# Changing an antibody Fv against an XRE family regulator

The target is an XRE family transcriptional regulator from Actinomycetota.

Target sequence: MASSEHRIVSRLGEVLDERQMTLTELSHATGLTMANLSILKNGHAKAVRFSSLTLICDALKCTPADLLDIAPRR

Starting Fv, numbered sequentially along each chain: VH: EVQLVESGGGLVQPGGSLRLSCAASGFTISHATIHWVRQAPGKGLEWVASIRAKYGLTYYADSVKGRFTISADTSKNTAYLQMNSLRAEDTAVYYCARLLRLPGPGGSAALVYWGQGTLVTVSS VL: DIQMTQSPSSLSASVGDRVTITCRASQSIGYGLAWYQQKPGKAPKLLIYSADTLQSGVPSRFSGSRSGTDFTLTISSLQPEDFATYYCQQYNRRSKRVTFGQGTKVEIK

The two are predicted to dock like this:
Amino acid sequence: MASSEHRIVSRLGEVLDERQMTLTELSHATGLTMANLSILKNGHAKAVRFSSLTLICDALKCTPADLLDIAPRR
Amino acid sequence: EVQLVESGGGLVQPGGSLRLSCAASGFTISHATIHWVRQAPGKGLEWVASIRAKYGLTYYADSVKGRFTISADTSKNTAYLQMNSLRAEDTAVYYCARLLRLPGPGGSAALVYWGQGTLVTVSS
Amino acid sequence: DIQMTQSPSSLSASVGDRVTITCRASQSIGYGLAWYQQKPGKAPKLLIYSADTLQSGVPSRFSGSRSGTDFTLTISSLQPEDFATYYCQQYNRRSKRVTFGQGTKVEIK
């Protein structure tokens, strides 16, 4: 099996704080589940659908580059 | 409301060390990216370092790399700048600032909230 | 790395004048430029982000524009409170480095 290890980090927590929006409010605005949003916020998501990214970006008035970043190699 | 308060500045001899603090209130530092920016007397702004506290990711200007260490203590909601091997050219007012990803066309990150600064003087 | 060349380094102007300050980036940065105002003894204050978007609470006499790698801050009618030093700034999302222009001091007369 190929490794699912990655260096992608989530900025969702930062953007939520900057917009003074709770995860619950984001869930209501996007229709995405609290479970899926929590996994993305905490950096535990293995994948994110582009449709989900669009909904999140529209709700937070941001871009995908504001939500995701890559950590440097060790 | 959002505030950043720097402390720890003072007079130090060349080769000495000093630790600056940036106490944050009105937001959780683990959800933020904190920058240090300095300004020598009568001179312009110079970026020094940044930290993404949640992941411990740190970045430095070439002029301070190897001598300065930025860190954060999330339990105290405070960032630090440890400055070692200080030189006369490190004399400056040191500001901490919070980077935000602002809404708008083109999307941009800017240093929105700034502390009032703390003076570091490196002199014999 | 990206260098920001700001001009002029200083200027003298009268209340009511139109003032123009420029920054040139050494390579393409898109709209990734901010403008700050700093008064003596105080921290910088954000005026404009994304090259042309006014920060909340900033008077409409301030505007920003971009033409390629050339960026302009304009004050349409200078007011007494606008005498200050102005800095441009870019943030490199890849390297995470921040670069400021060297500043433009706007003085009365």
């Amino acid at each position: 099996m190929a490794s699912s290890e990655h260096r992608i980090v989530s900025r969702l927590g930062e953007v939520l704080d900057e917009r003074q929006m709770t995860l619950t409010e984001l869930s209501h605005a996007t229709g995405l589940t609290m479970a899926n949003l929590s996994i993305l916020k905490n950096g535990h998501a293995k994948a994110v659908r582009f449709s989900s990214l669009t909904l999140i970006c529209d709700a937070l008035k941001c871009t995908p580059a504001d939500l995701l970043d890559i950590a440097p190699r060790r | 409301e959002v505030q950043l308060v720097e402390s720890g500045g003072g007079l130090v001899q060349p080769g000495g060390s000093l630790r600056l603090s940036c106490a944050a209130s009105g937001f959780t530092i683990s959800h933020a990216t904190i920058h240090w920016v300095r300004q020598a007397p009568g001179k312009g702004l110079e970026w020094v370092a940044s930290i993404r506290a949640k992941y411990g990711l740190t970045y430095y200007a070439d002029s301070v790399k190897g001598r300065f260490t930025i860190s954060a203590d999330t339990s105290k909601n405070t960032a630090y700048l440890q400055m070692n091997s200080l030189r006369a050219e490190d004399t400056a007012v040191y500001y901490c600032a919070r980077l935000l990803r602002l809404p708008g066309p083109g999307g941009s990150a800017a240093l929105v909230y700034w502390g009032q600064g703390t003076l570091v003087t490196v002199s014999s | 790395d990206i260098q920001m060349t700001q001009s002029p380094s200083s200027l003298s102007a009268s209340v009511g004048d139109r003032v123009t300050i420029t920054c040139r980036a050494s390579q393409s940065i898109g709209y990734g430029l901010a403008w700050y105002q700093q008064k003596p003894g105080k921290a910088p204050k954000l005026l404009i982000y994304s090259a042309d978007t006014l920060q909340s609470g900033v008077p409409s006499r301030f505007s920003g524009s971009r033409s390629g790698t050339d960026f302009t801050l304009t004050i349409s009618s200078l007011q007494p409170e606008d005498f200050a030093t102005y800095y441009c700034q870019q943030y490199n999302r890849r390297s995470k480095r921040v670069t400021f222009g060297q500043g433009t001091k706007v003085e009365i007369k």

Every structure and outcome here is a computer prediction, and none is an experimental measurement.

## Round 1: VH T33N + L100V

What happens when T33N + L100V is made in VH? Predicted affinity decreases. In the starting design, our baseline, Thr33 of CDR-H1 hydrogen-bonds to target Glu14, and Leu100 of CDR-H3 rests against target Glu18 on the same helix. Asparagine shifts the polar group and valine shortens the reach. Either could matter, but the variant has no reliable pose to inspect.

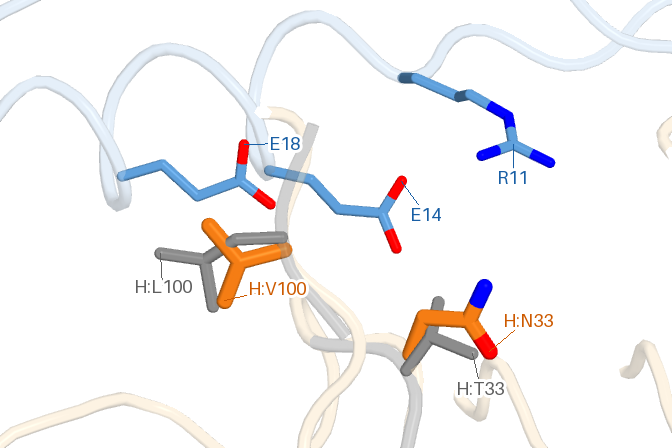
VH T33N + L100V with target Arg11, Glu14 and Glu18, showing old side chains in gray, new ones in orange and target residues in blue. Here and below, any dashes link polar atoms that lie close in one sampled model; the discussion ignores those that don't recur across predictions.

## Round 2: VH T33I + Y55W

How does VH T33I + Y55W fare? Computed binding goes down, and the placement becomes uncertain. Isoleucine lacks the hydroxyl that Thr33 offers target Glu14. Tyr55 in CDR-H2 lies against target Val9 and hydrogen-bonds to the backbone of target Ser10, a fit that bulkier tryptophan may not reproduce.

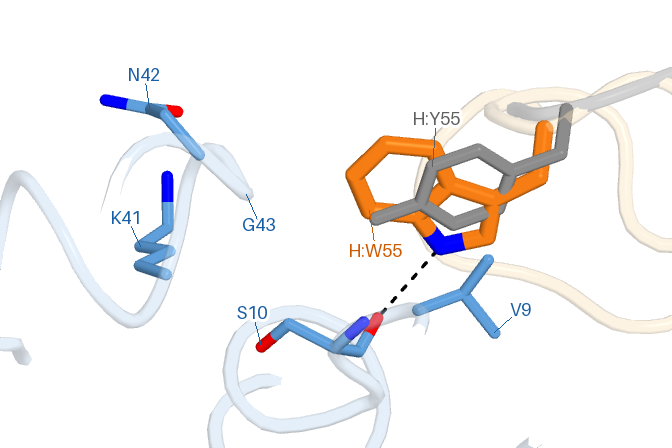
VH Y55W with target Val9, Ser10, Lys41, Asn42 and Gly43.

## Round 3: VH P103R

What does VH P103R do alone? Predicted affinity decreases. Pro103 in CDR-H3 sits against target Arg19. Arginine would loosen the loop's backbone and bring a positive charge near another, both plausible costs, though no dependable pose confirms either.

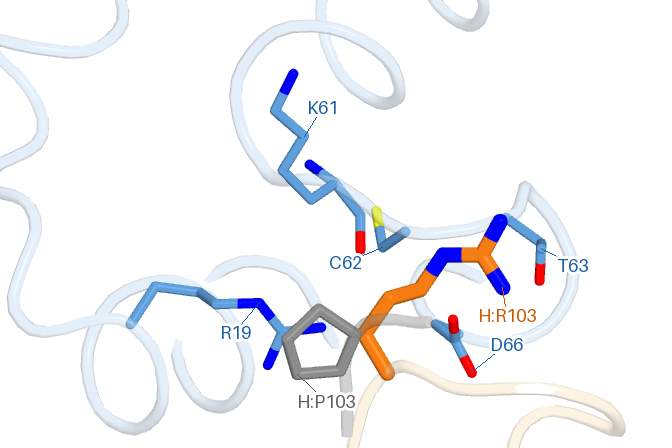
VH P103R with target Arg19, Lys61, Cys62, Thr63 and Asp66.

## Round 4: VH L100F + R101F

What comes of two phenylalanines, VH L100F + R101F? Predicted affinity increases, and this becomes the baseline. Phe100 touches target Glu18 as leucine did. Arg101 made salt bridges to target Glu14 and Glu18, but also crowded the like-charged target Arg11. Phe101 gives up those bridges and the packing on Glu14, while still lying against target Arg11 and Asp66 and keeping its backbone hydrogen bonds to target Glu18 and Arg19.

Elsewhere, VH Thr33 loses its bond to target Glu14, and VL Lys96 is no longer close to target Arg11. Less repulsion and broad aromatic packing may outweigh the lost polar contacts, although neither change can be credited alone.

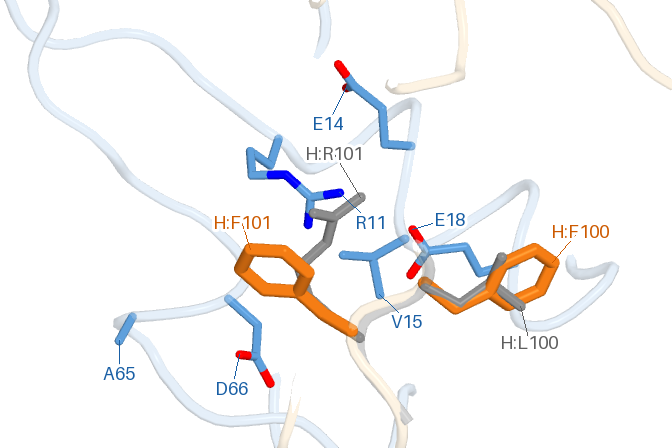
VH L100F + R101F with target Arg11, Glu14, Val15, Glu18, Ala65 and Asp66.

## Round 5: VH L102I

Does a change as modest as VH L102I register? Computed binding goes down sharply, leaving no trustworthy pose. Leu102 only grazes target Arg19, so its contacts do not explain this. Branching closer to the backbone might disturb the shape of CDR-H3.

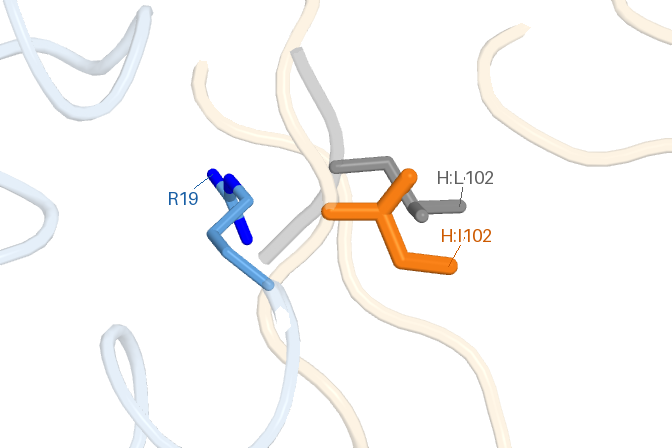
VH L102I with target Arg19.

## Round 6: VH Y55F + R98N

Where does VH Y55F + R98N lead? To a large decrease in predicted affinity, with the Fv's position unresolved. In this baseline Tyr55 packs against target Val9, which phenylalanine could in principle also do. Arg98 in CDR-H3 forms a salt bridge with target Asp17, which short, neutral asparagine cannot. That makes R98N the likelier cause, but the pair does not isolate it.

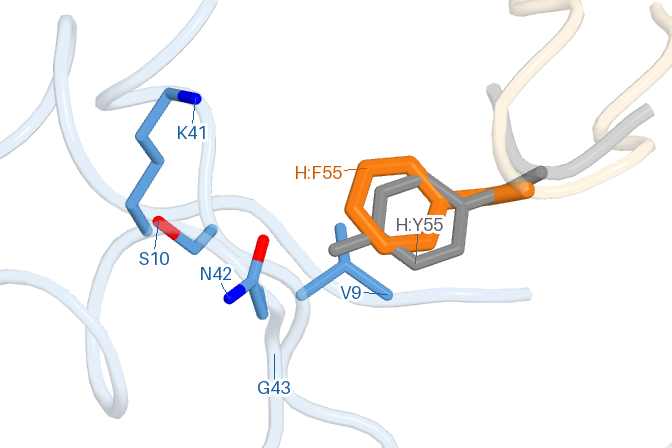
VH Y55F with target Val9, Ser10, Lys41, Asn42 and Gly43.

## Round 7: VH F100L + F101I

What if the side chains turn aliphatic, with VH F100L + F101I? Computed binding goes down steeply, and no clear arrangement emerges. The baseline's rings cover target Glu18 from position 100, and target Arg11 and Asp66 from position 101. Leucine already served at 100 in the starting design, so suspicion falls on isoleucine. Being hydrophobic may not suffice at 101 without reach or a flat face.

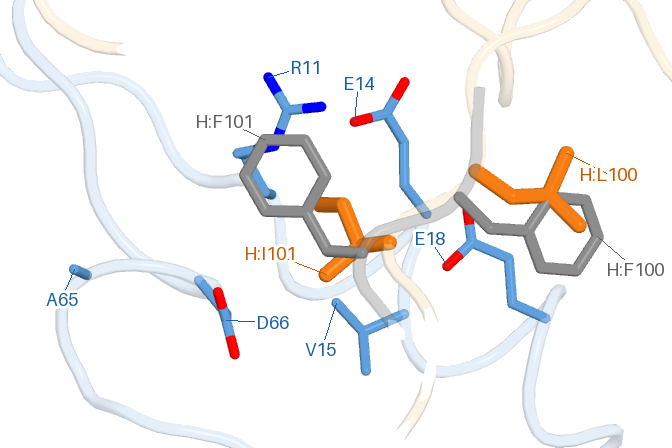
VH F100L + F101I with target Arg11, Glu14, Val15, Glu18, Ala65 and Asp66.

## Round 8: VH F27S + F101N

How about the small polar residues of VH F27S + F101N? Predicted affinity decreases greatly. Phe27 just brushes target Asp17, though a ring at this position often supports CDR-H1 from within. Asparagine at 101 offers much less surface to target Arg11 and Asp66. With the pose in doubt, both explanations stay open.

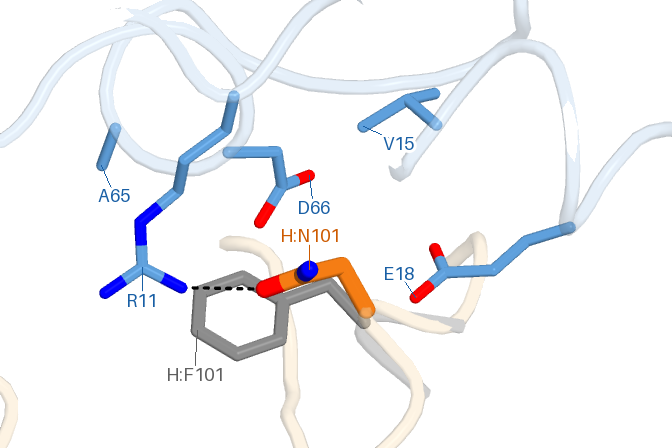
VH F101N with target Arg11, Val15, Glu18, Ala65 and Asp66.

## Round 9: VH T28K + Y55D

What follows from adding charges with VH T28K + Y55D? Computed binding goes down by a wide margin, and the complex cannot be placed with confidence. Thr28 in CDR-H1 has no consistent contact with the target. Tyr55 covers the hydrophobic target Val9, for which a small, charged aspartate is probably a poor partner.

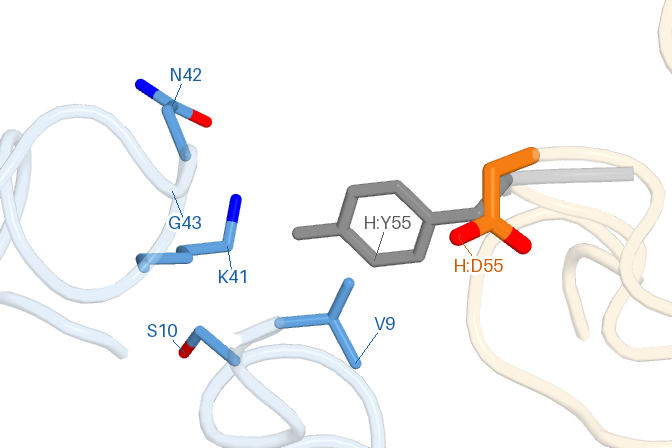
VH Y55D, overlaid on the baseline's pose, with target Val9, Ser10, Lys41, Asn42 and Gly43.

## Round 10: VH L102W

What is the effect of a larger residue, VH L102W? Predicted affinity decreases markedly, without a settled pose. Leucine's faint contact with target Arg19 again explains little. Since isoleucine and tryptophan each cost so much alone, Leu102 may help the loop hold its shape.

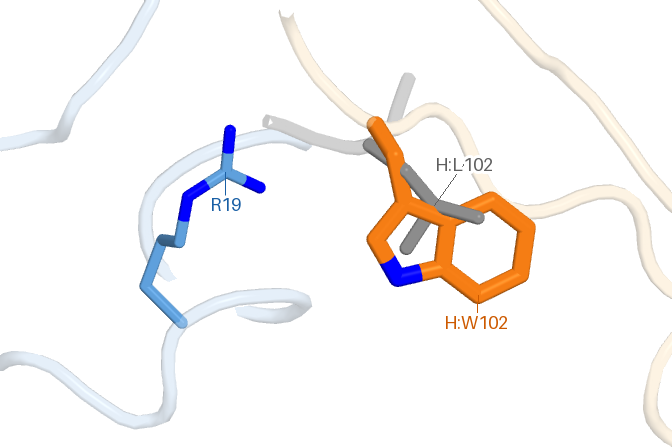
VH L102W with target Arg19.

## Round 11: VH K54R + VL R93G

What happens with a change in each chain, VH K54R + VL R93G? Computed binding goes far down, and the geometry is unreliable. VH Lys54 in CDR-H2 hydrogen-bonds to the backbone of target Lys41, and arginine keeps the charge in a different shape. VL Arg93 in CDR-L3 bonds to the backbone of target Ala65 and forms a salt bridge with target Asp66. Glycine has no side chain for either job, so it is the stronger suspect.

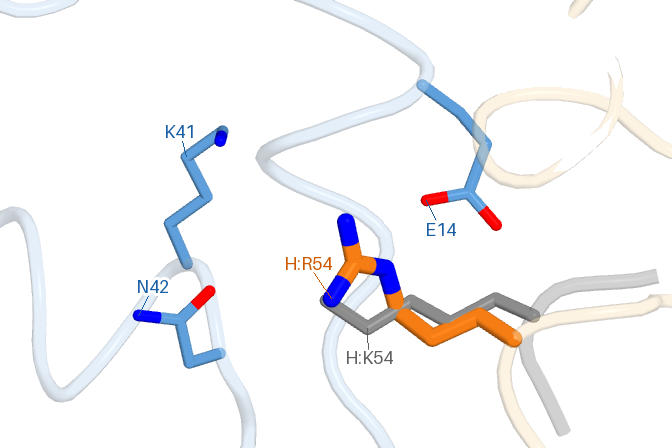
VH K54R with target Glu14, Lys41 and Asn42.

## Round 12: VH A32S + F100S

How do two serines do, in VH A32S + F100S? Predicted affinity decreases substantially. Ala32 in CDR-H1 scarcely meets target Glu14, whereas Phe100 leans on target Glu18. Serine probably leaves that glutamate's carbon chain uncovered, though the variant's structure is too uncertain to show it.

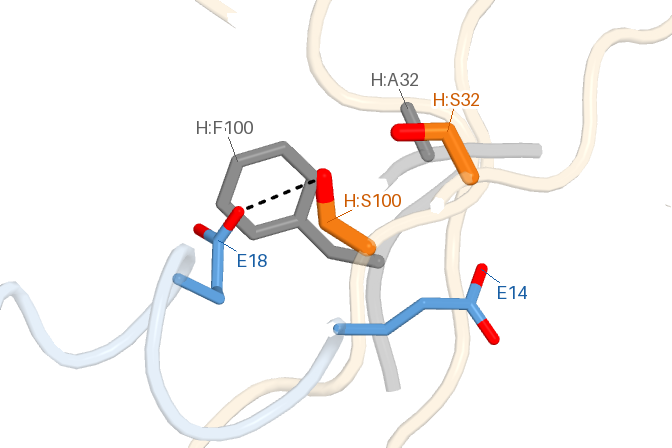
VH A32S + F100S with target Glu14 and Glu18.

## Round 13: VH R52K + R98N

And replacing two arginines, through VH R52K + R98N? Computed binding goes down heavily, with no convincing pose. Arg52 in CDR-H2 hydrogen-bonds to the target's Ser10 backbone, forms a salt bridge with its Glu14 and lies against its Arg11 despite the like charge. Lysine stays positive but lacks the forked tip that suits several partners at once. Asn98, meanwhile, has no charge for target Asp17.

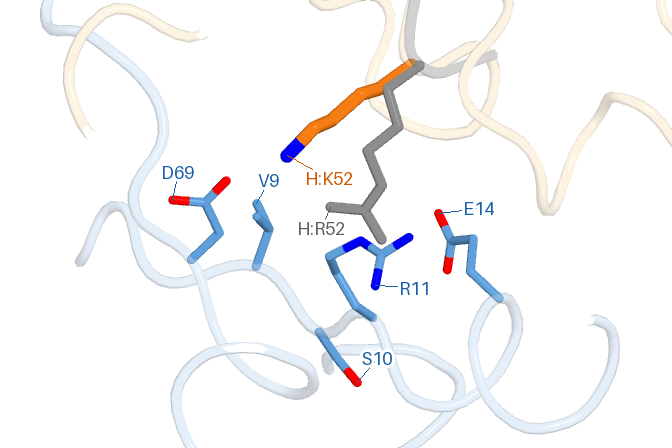
VH R52K, overlaid on the baseline's pose, with target Val9, Ser10, Arg11, Glu14 and Asp69.

## Round 14: VH Y55F + P103V

What does VH Y55F + P103V bring? A large decrease in predicted affinity, and an ill-defined complex. Phenylalanine keeps the ring that meets target Val9 but drops the hydroxyl. Valine removes the proline that rests on target Arg19. Together with round 3, this suggests that proline's rigidity matters, although Y55F may contribute.

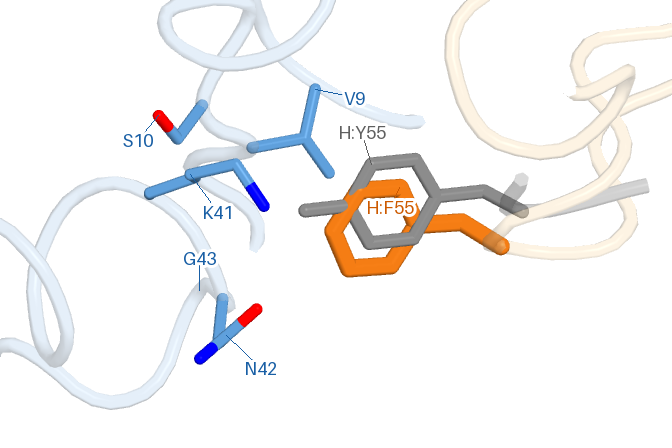
VH Y55F with target Val9, Ser10, Lys41, Asn42 and Gly43.

## Round 15: VH T33P + R52Y

How does the Fv respond to VH T33P + R52Y? Computed binding goes down sharply, and its placement is doubtful. Thr33 makes only a glancing contact with target Arg11 in this baseline, but proline could distort the VH backbone. Tyrosine cannot replace the salt bridge from Arg52 to target Glu14, and may miss the backbone of target Ser10.

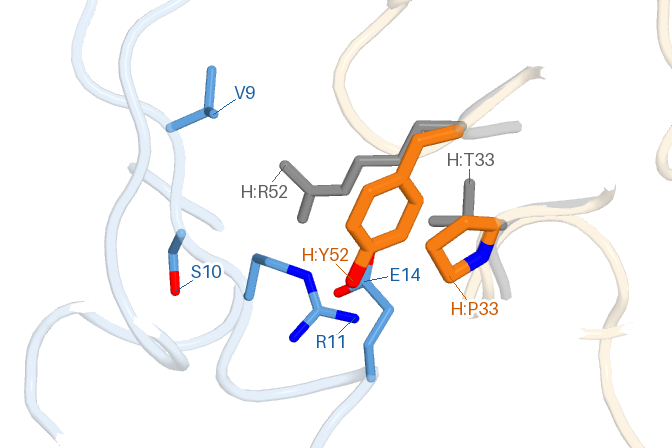
VH T33P + R52Y, overlaid on the baseline's pose, with target Val9, Ser10, Arg11 and Glu14.

## Round 16: VH R98E + F100S

What about a charge reversal and a smaller side chain, VH R98E + F100S? Predicted affinity decreases steeply, and no firm pose is found. Glutamate would face target Asp17 with a like charge where arginine made a salt bridge, and serine removes the ring beside target Glu18. Both changes plausibly weaken the hold on this acidic helix.

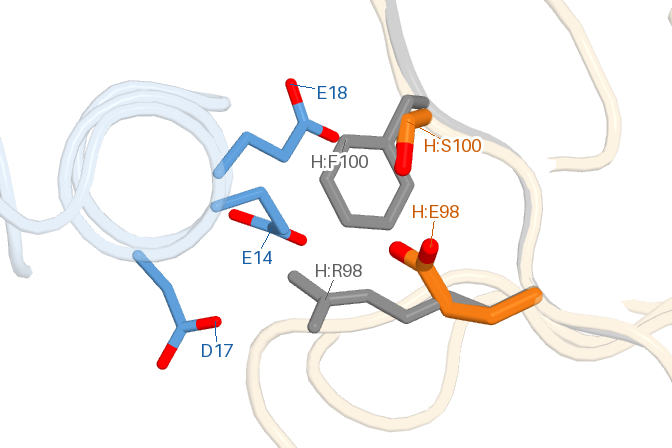
VH R98E + F100S, overlaid on the baseline's pose, with target Glu14, Asp17 and Glu18.

## Round 17: VH H31E

What does an acidic residue do in VH H31E? Computed binding goes up, and the change joins the baseline. His31 in CDR-H1 rested on target Asp17. Glu31 instead packs against target Gly13 and forms a salt bridge with target Lys41. VH Lys54 now also sits close to that lysine, a possible repulsion. The new salt bridge likely explains the gain, and suggests that an acid can suit this partly acidic surface when it reaches a basic partner.

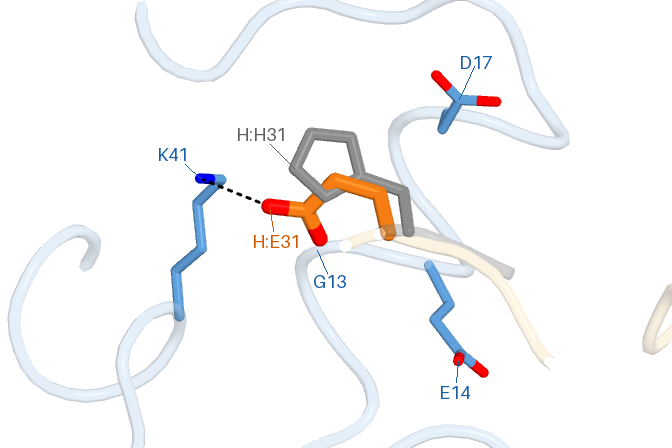
VH H31E with target Gly13, Glu14, Asp17 and Lys41.

## Round 18: VH G104S + G106Y

What happens when two glycines gain side chains, in VH G104S + G106Y? Predicted affinity increases, and both changes are kept. Neither CDR-H3 glycine had a lasting contact with the target. Ser104 now makes a backbone-to-backbone hydrogen bond with target Lys61, and Tyr106 lightly touches target Thr63. Since that bond does not use serine's side chain, the benefit may come from a less flexible, better positioned loop. The two contributions cannot be separated.

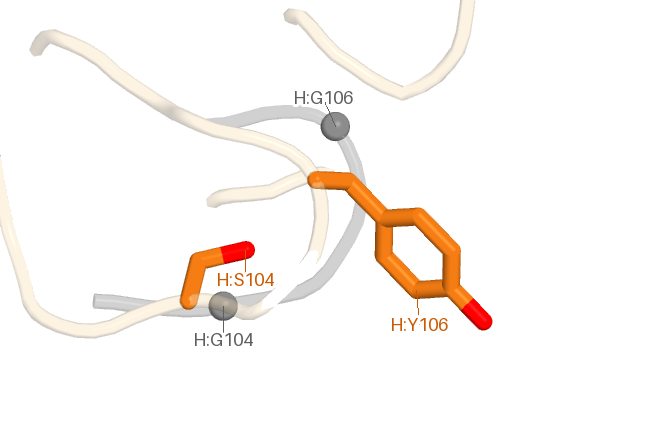
VH G104S + G106Y, with no target residue near enough to be drawn.

## The resulting design

The best design carries VH H31E + L100F + R101F + G104S + G106Y, with VL unchanged. Its predicted affinity is far higher than the starting design's, and its modelled interface is moderately confident. In it, VH Thr33 and Tyr55 again hydrogen-bond to target Glu14 and Ser10 respectively, and VH Glu31 also touches target Asp17.

Final Fv: VH: EVQLVESGGGLVQPGGSLRLSCAASGFTISEATIHWVRQAPGKGLEWVASIRAKYGLTYYADSVKGRFTISADTSKNTAYLQMNSLRAEDTAVYYCARLFFLPSPYGSAALVYWGQGTLVTVSS VL: DIQMTQSPSSLSASVGDRVTITCRASQSIGYGLAWYQQKPGKAPKLLIYSADTLQSGVPSRFSGSRSGTDFTLTISSLQPEDFATYYCQQYNRRSKRVTFGQGTKVEIK

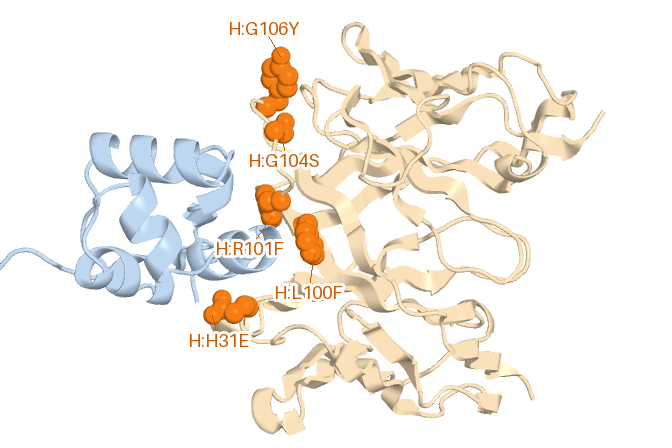
The whole final complex, with the target in pale blue, the Fv in pale orange and side chains that differ from the start as orange spheres.

## What this target wants from a binder

The predictions favor charges matched to particular partners. VH Arg52 and Arg98 pair with target Glu14 and Asp17, VL Arg93 and Lys96 with target Asp66 and Asp69, and VH Glu31 with target Lys41. VH Thr33 adds a small hydrogen-bonding group for target Glu14, and VH Lys54 reaches the backbone of target Lys41.

They also favor aromatic rings at VH 100 and 101, against the target's Glu18, Arg11 and Asp66. Along the target's strand at Val9 and Ser10, VH Tyr55 supplies both a ring and a hydrogen bond, while VH Leu57 covers target Val9 and Ala71. In CDR-H3, the preference is for Leu102 and Pro103 left intact, with Ser104 and Tyr106 together in place of glycines.

The predictions argue against shrinking the aromatic residues, removing the arginines at VH 52, VH 98 or VL 93, and treating a lightly contacting residue such as VH Leu102 as free to vary. The evidence is most direct for VH 31, 102 and 103, which are changed singly. The other preferences rest on paired changes and modelled contacts.